Interviewer: The target is a winged helix-turn-helix domain-containing protein from Lactococcus, possibly just one domain of it: MIQRLKYSMIWIRNEVLMMGKISQSDRILQFIKEKGSITRLQAANEVGAFELSARIVELEREGYTFIKEPIKVKNRYGDTVRVMQYSLFGE

The starting binder is a 93-residue minibinder: MKLEKGKLYKINITSNGKSIEVLAQIDFYGTSLDVFGKNLSKKQQRIVVKALRKLAKENGLKYNFLFKKLSEEEMKELMKEYEVVEIDIEVEQ

Computed backbone of the complex, before any changes:
């Protein structure tokens, strides 16, 4: 048991996602890998995570690296607002 | 070169006479690569992306690589868990 957890840090995270017992941080990672990027609104609406920046800091403390880019989007009232977008390298 | 799920690739990337060592493996979903290395700068990560894009393309993988920093000890532990295949890649600037 202990050796399996140590052996499979990334595997355990991915397996937890499959078994439906996943953290918000794990769901955020999965979303970014699948969709390419994430914003706070997407995290709240698509993942159920209302504290995206805090979850990103926790992942960075675990050693994950993200591209952080402010982008402009329209809110529900048509106003242009700046939000932080988090993505992975390679694009 | 054909990559296989369940193998760990120890990749030595040379660019302008400097080398970067990373470990890489096909991610859980089979869609991209997970990349592990010691404290790589953003510039070093971009060099790694450049080196690995062709390899990813040849294997039908996306280029949105997930980078995770590991200590030297953690990298040694990871290499114990998988069959390790060594690759050397040279990158032009």
């Amino acid at each position: 048991m202990i050796q399996r957890l140590k052996y499979s840090m990334i595997w355990i995270r991915n397996e937890v996602l499959m078994m439906g017992k996943i953290s918000q941080s794990d769901r955020i990672l999965q979303f970014i890998k699948e969709k390419g990027s994430i914003t706070r609104l997407q995290a709240a609406n698509e993942v159920g995570a209302f504290e995206l920046s805090a979850r990103i800091v926790e992942l960075e403390r675990e050693g994950y690296t993200f591209i952080k880019e402010p982008i402009k989007v329209k809110n529900r009232y048509g106003d242009t607002v700046r939000v932080m977008q988090y993505s992975l390298f390679g694009e | 070169m054909k990559l296989e799920k369940g193998k760990l690739y120890k990749i030595n990337i040379t660019s302008n006479g400097k080398s970067i060592e990373v470990l890489a493996q096909i991610d859980f979903y089979g869609t991209s690569l997970d990349v592990f290395g010691k404290n790589l700068s953003k510039k070093q990560q971009r060099i790694v992306v450049k080196a690995l894009r062709k390899l990813a393309k040849e294997n039908g993988l996306k280029y949105n690589f997930l980078f995770k920093k590991l200590s030297e000890e953690e990298m040694k532990e990871l290499m114990k868990e998988y069959e390790v295949v060594e690759i050397d890649i040279e990158v032009e600037q």

Which part of the target are we looking at?

Designer: The site includes helical residues between R4 and I12 and between L29 and E34, along with loop stretches G63 to F66 and L88 to E91. All structures and binding outcomes here are computed predictions, with no experimental measurement behind them. Each trial edits the incumbent, the best design so far.

Interviewer: The first trial is K68Y, in the binder's fourth strand. What does that lysine touch?

Designer: The starting design has no reliable pose, so none of its contacts can be assigned. With tyrosine, predicted affinity is lower, and the placement stays uncertain.

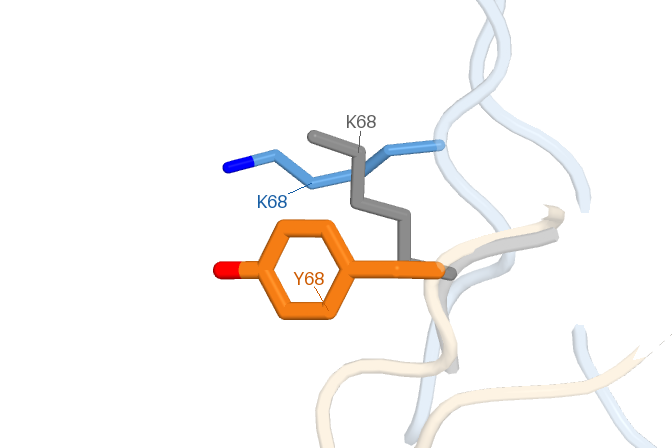
Binder edit K68Y near the target's own K68, with the old binder overlaid on the new pose; old side chains are gray, new ones orange and target residues blue. Each close-up shows one of several predicted models, with close polar atoms joined by dashes; the description keeps to bonds found in a majority of the models.

Interviewer: What about a small side chain there, K68A?

Designer: It also ranks lower. No dependable pose emerges, but bulk alone seems unlikely to explain both losses.

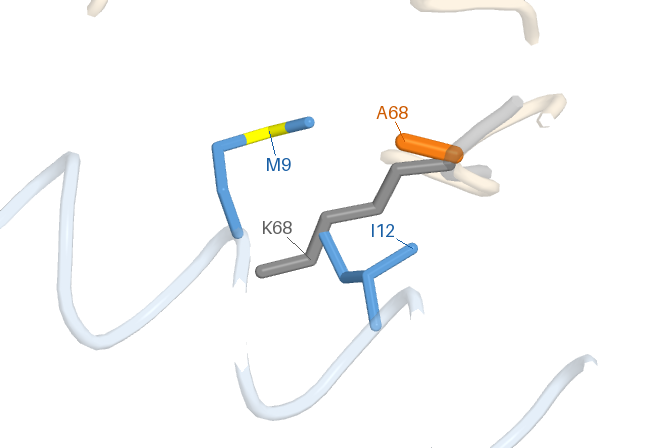
Binder edit K68A with target M9 and I12, the old binder overlaid on the new pose.

Interviewer: And K68S, small but polar?

Designer: Another predicted loss, with the pose unresolved. All three replacements remove a positive charge and a long, flexible chain, so either could matter. Lysine stays.

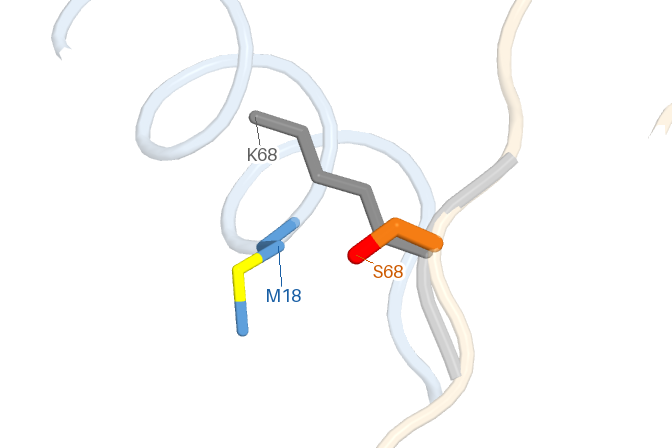
Binder edit K68S with target M18, the old binder overlaid on the new pose.

Interviewer: D34N neutralizes an aspartate in the binder's third strand. How does it fare?

Designer: The aspartate has no known partner yet, and the edit ranks lower. Asparagine has nearly the same shape, which suggests the charge is useful, though no trustworthy pose shows how.

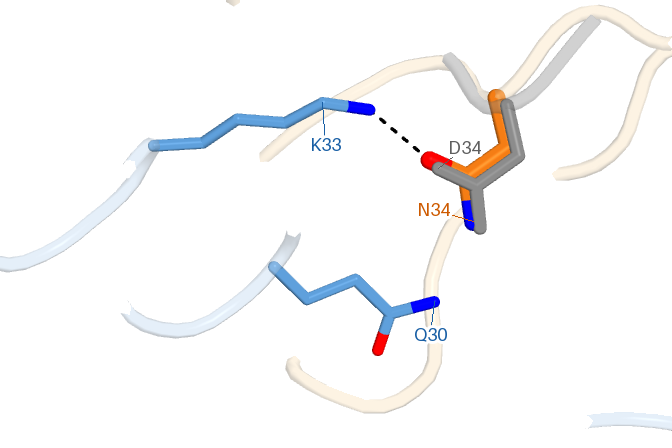
Binder edit D34N with target Q30 and K33, the old binder overlaid on the new pose.

Interviewer: Y82F takes the hydroxyl off a tyrosine in a binder loop. Does that register?

Designer: Predicted affinity is about the same. Neither ring can be placed against the target with confidence, and the incumbent stands.

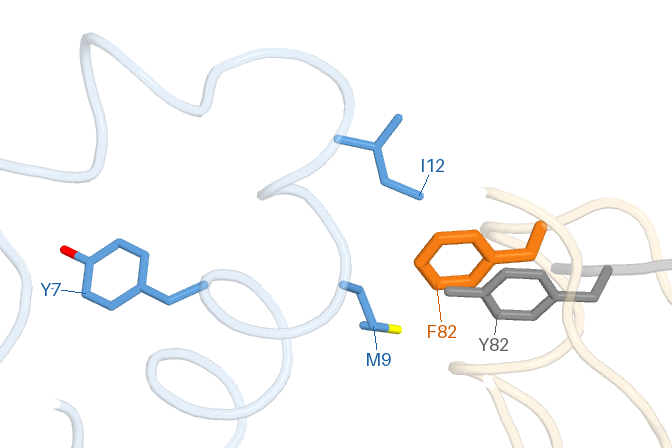
Binder edit Y82F with target Y7, M9 and I12.

Interviewer: Y29M replaces another loop tyrosine with a flexible, nonpolar chain. What happens?

Designer: The ranking hardly moves. Contacts are undetermined before and after, so the edit is left behind.

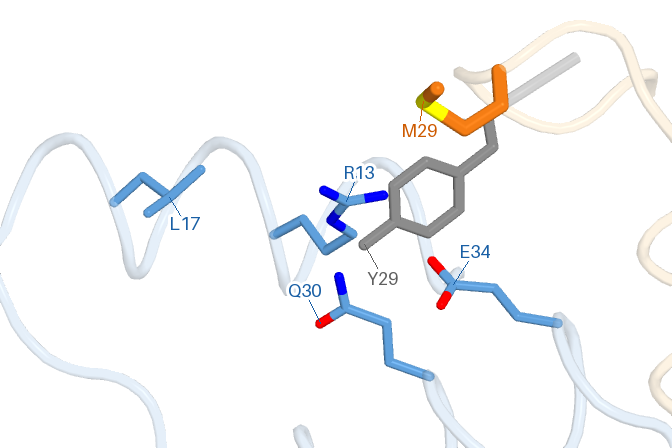
Binder edit Y29M with target R13, L17, Q30 and E34.

Interviewer: Next door, F28E trades an aromatic ring for a negative charge.

Designer: The ring's partners are unknown, and the swap ranks about level. The glutamate makes no lasting contact with the target, which may be why it matters so little.

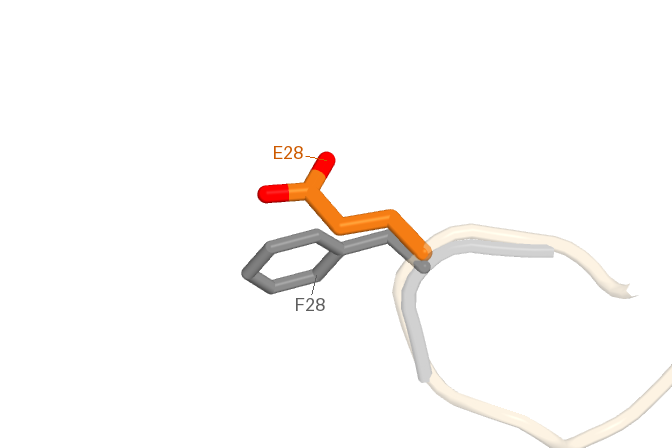
Binder edit F28E, the old binder overlaid on the new pose, with no target residue close enough to draw.

Interviewer: Back on the fourth strand, what does N64K do?

Designer: It puts a positive charge in place of an amide with no assigned contacts. There is no real predicted gain or loss, and the pose remains unsettled.

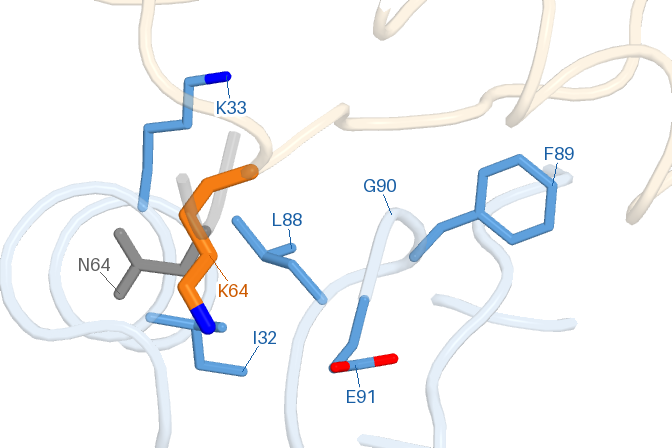
Binder edit N64K with target I32, K33, L88, F89, G90 and E91.

Interviewer: F28V keeps that loop position hydrophobic but shrinks it. Any difference?

Designer: Essentially none in predicted affinity, and still no firm pose. At this stage the position seems indifferent to both size and charge.

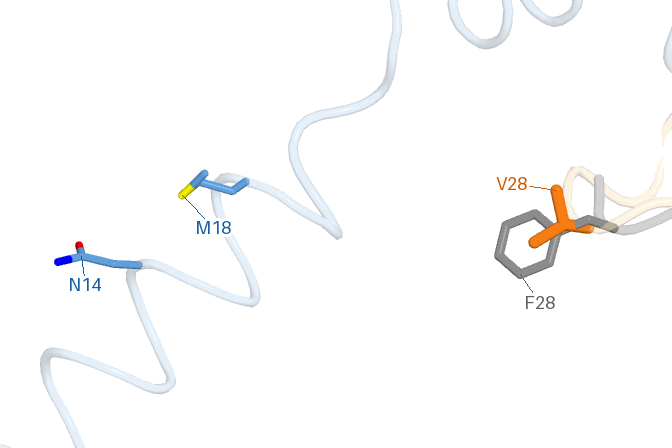
Binder edit F28V with target N14 and M18.

Interviewer: F36W enlarges a ring on the third strand. What comes of it?

Designer: With the phenylalanine's contacts unknown, tryptophan ranks lower. It might crowd its neighbors, but there is no credible pose to check that against.

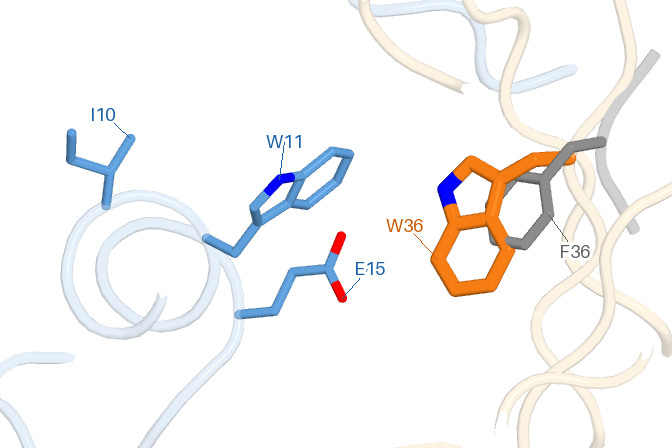
Binder edit F36W with target I10, W11 and E15.

Interviewer: Q45M changes a glutamine in the binder's first helix to methionine.

Designer: That glutamine has no established partner either. The edit is a predicted gain and becomes the incumbent. Now there is a confident pose, with M45 resting against target F89. Methionine is about as long as glutamine but nonpolar, so it probably suits that aromatic surface better.

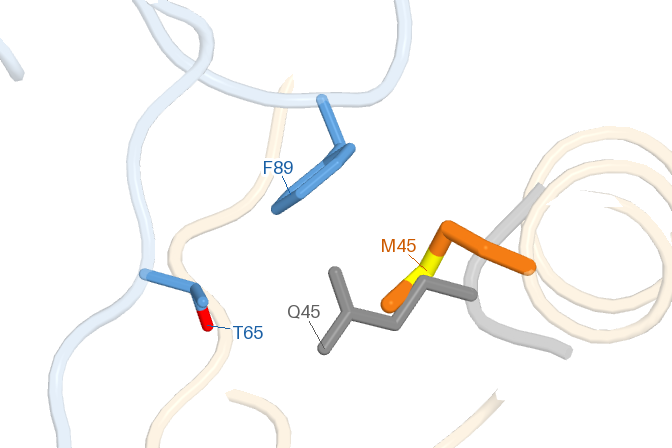
Binder edit Q45M with target T65 and F89.

Interviewer: Then F67L, on the fourth strand. What is the phenylalanine doing?

Designer: Its backbone hydrogen-bonds to the backbone of target T65, and it lies against target F89. Leucine ranks lower, and the pose becomes uncertain again. Being hydrophobic is apparently not enough, and the broad ring may help hold the strand in place.

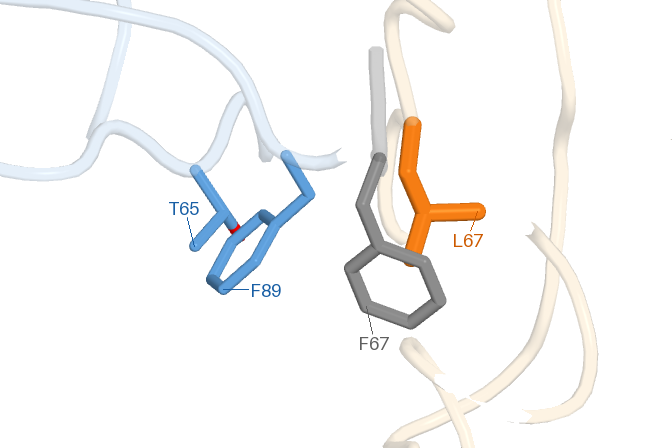
Binder edit F67L with target T65 and F89.

Interviewer: How about the same substitution on the third strand, F36L?

Designer: Binder F36 has no persistent target contact, and predicted affinity is roughly unchanged. Leucine has none either, but the pose shifts. Binder M45 adds contact with target T65, and binder N64 hydrogen-bonds to the backbone of target K33, while binder F65 loses target F89. Those changes may cancel. The incumbent keeps F36.

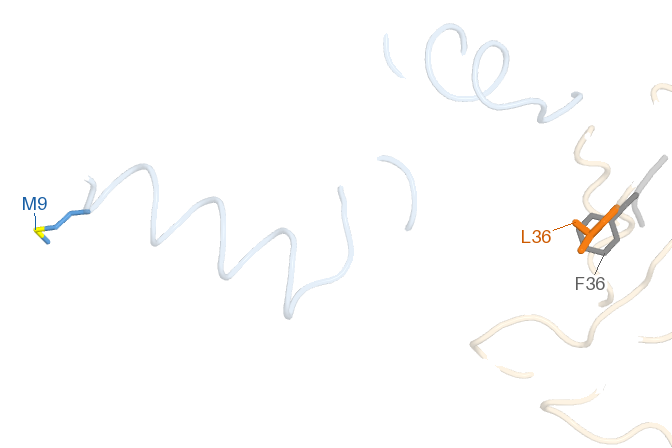
Binder edit F36L with target M9.

Interviewer: Now D34E, L66V and F67H come together. What do the original residues touch?

Designer: Binder D34 forms a salt bridge with target K33, binder L66 sits against target L29 and Y64, and binder F67 engages target T65 and F89 as before. The combination ranks lower and has no reliable pose. It lengthens the acid, shortens a hydrophobic chain and makes the ring smaller and more polar. Any of these could hurt, and this trial cannot separate them.

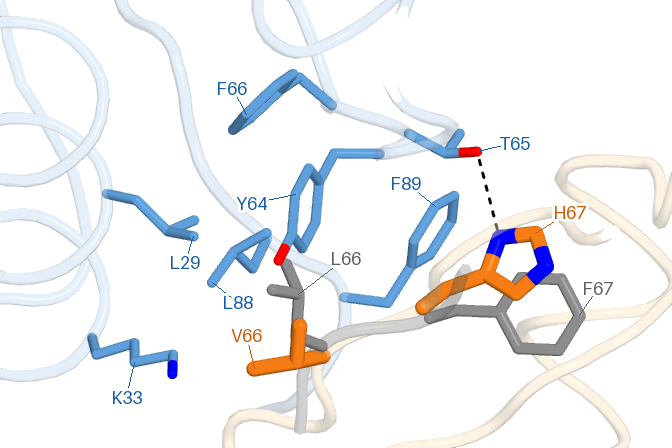
Binder edits L66V and F67H with target L29, K33, Y64, T65, F66, L88 and F89.

Interviewer: And F67R alone, putting a charge where the ring meets target F89?

Designer: That is a large predicted loss, and the binder can no longer be placed confidently. Together with the leucine result, it suggests this spot favors a large, nonpolar ring and tolerates a flexible, charged chain poorly.

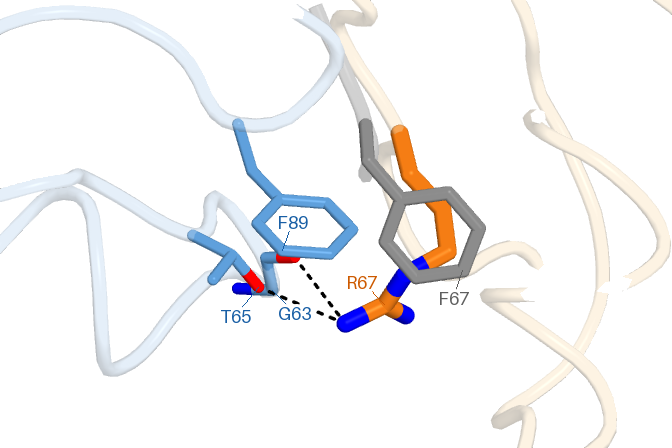
Binder edit F67R with target G63, T65 and F89.

Interviewer: Further along the strand is K69R. Where does that lysine sit?

Designer: Against target G63, with a hydrogen bond between their backbones. Arginine ranks far higher and gives us a new incumbent. Its own contacts are the same as lysine's, so they don't explain the gain. Elsewhere, binder Y29 hydrogen-bonds to target Q30, binder R53 bonds to the backbone of target G90, and binder Y63 also touches that glycine. Binder F65 loses target F89. The benefit may come from this broader adjustment.

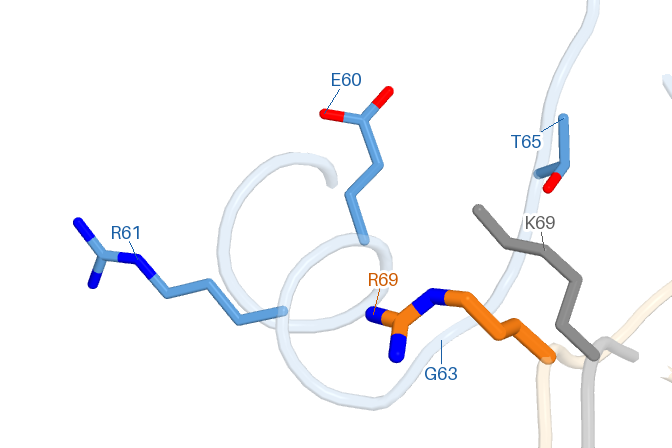
Binder edit K69R with target E60, R61, G63 and T65.

Interviewer: The next trial combines V49A, N64Q and R69K, which restores the lysine. What is there beforehand?

Designer: Binder V49, in the first helix, touches target G90. Binder N64 hydrogen-bonds to the backbone of target K33 and leans on target L88, and binder R69 pairs with target G63. Predicted affinity is higher, and all three edits carry forward.

A49 only grazes target F89 and G90. Q64 keeps asparagine's contacts and also lies against target K33, while K69 keeps the G63 pairing. Binder K42 now reaches target T65 and F89, and binder M45 adds target T65, though binder R53 and Y63 lose their contacts with target G90. Perhaps alanine lets the helix settle differently while glutamine reaches further, but no single edit can be credited. Arginine at 69 is evidently not required in this combination.

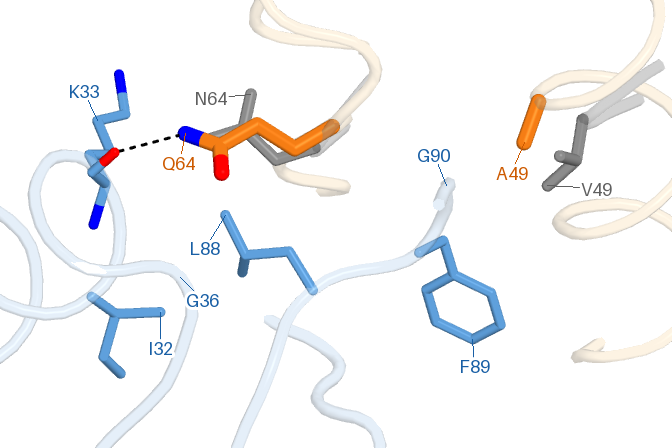
Binder edits N64Q and V49A with target I32, K33, G36, L88, F89 and G90.

Interviewer: R53L makes a position in the first helix nonpolar. What does the arginine touch now?

Designer: It forms a salt bridge with target E91. The edit ranks about the same, so the incumbent stays. Leucine rests against that glutamate, the pose shifts, and binder Q64 loses its hydrogen bond to target K33. The salt bridge seems replaceable, possibly because the new packing makes up for it.

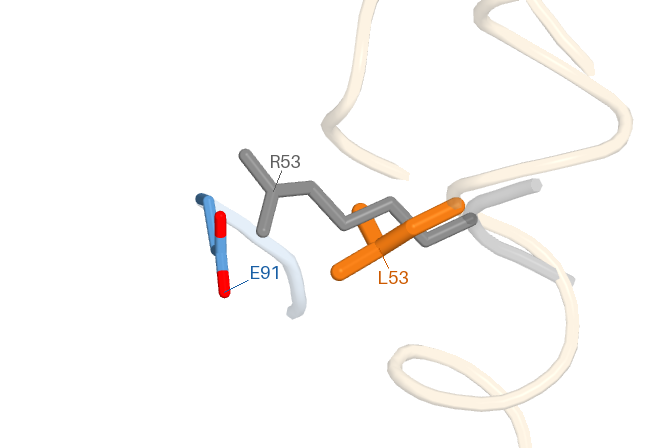
Binder edit R53L with target E91.

Interviewer: Which design comes out best overall?

Designer: The one carrying Q45M, V49A and N64Q, which ranks far higher than the start and has a confidently predicted interface: MKLEKGKLYKINITSNGKSIEVLAQIDFYGTSLDVFGKNLSKKQMRIVAKALRKLAKENGLKYQFLFKKLSEEEMKELMKEYEVVEIDIEVEQ

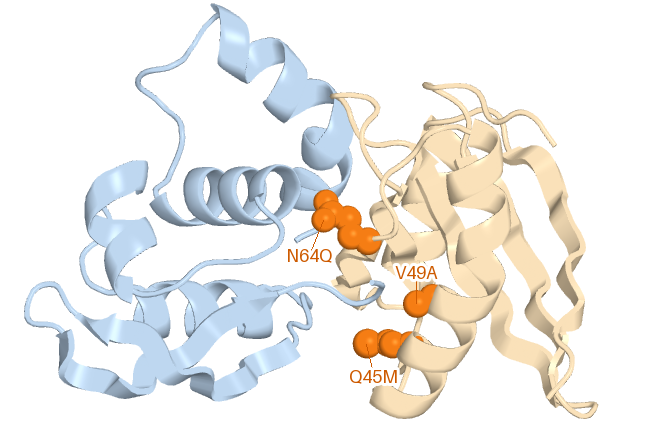
The final complex, with the target pale blue, the binder pale orange and side chains that differ from the start as orange spheres.

Interviewer: So what does this target want from a binder?

Designer: The predictions favor a strand and its preceding loop laid along the target's loops. Binder Y63, F65, F67 and K69 make backbone hydrogen bonds to target E91, F89, T65 and G63, respectively. They also favor nonpolar cover for target F89, from methionine at binder position 45 and phenylalanine at 67, with binder K42 and R46 alongside. Binder L66 lies against target L29, K33, Y64 and L88, though it is never changed alone.

Aspartate is preferred at binder position 34, where it joins binder D27 in salt bridges to target K33. Lysine is preferred at 68, where it ends up against target L5, G63 and Y64. Alanine at 49 and glutamine at 64 are supported only jointly, with the return to lysine at 69, and position 53 accepts arginine or leucine.

The predictions argue against leucine and especially arginine at binder position 67. Before any pose is established, they also disfavor asparagine at 34, tryptophan at 36, and tyrosine, alanine or serine at 68.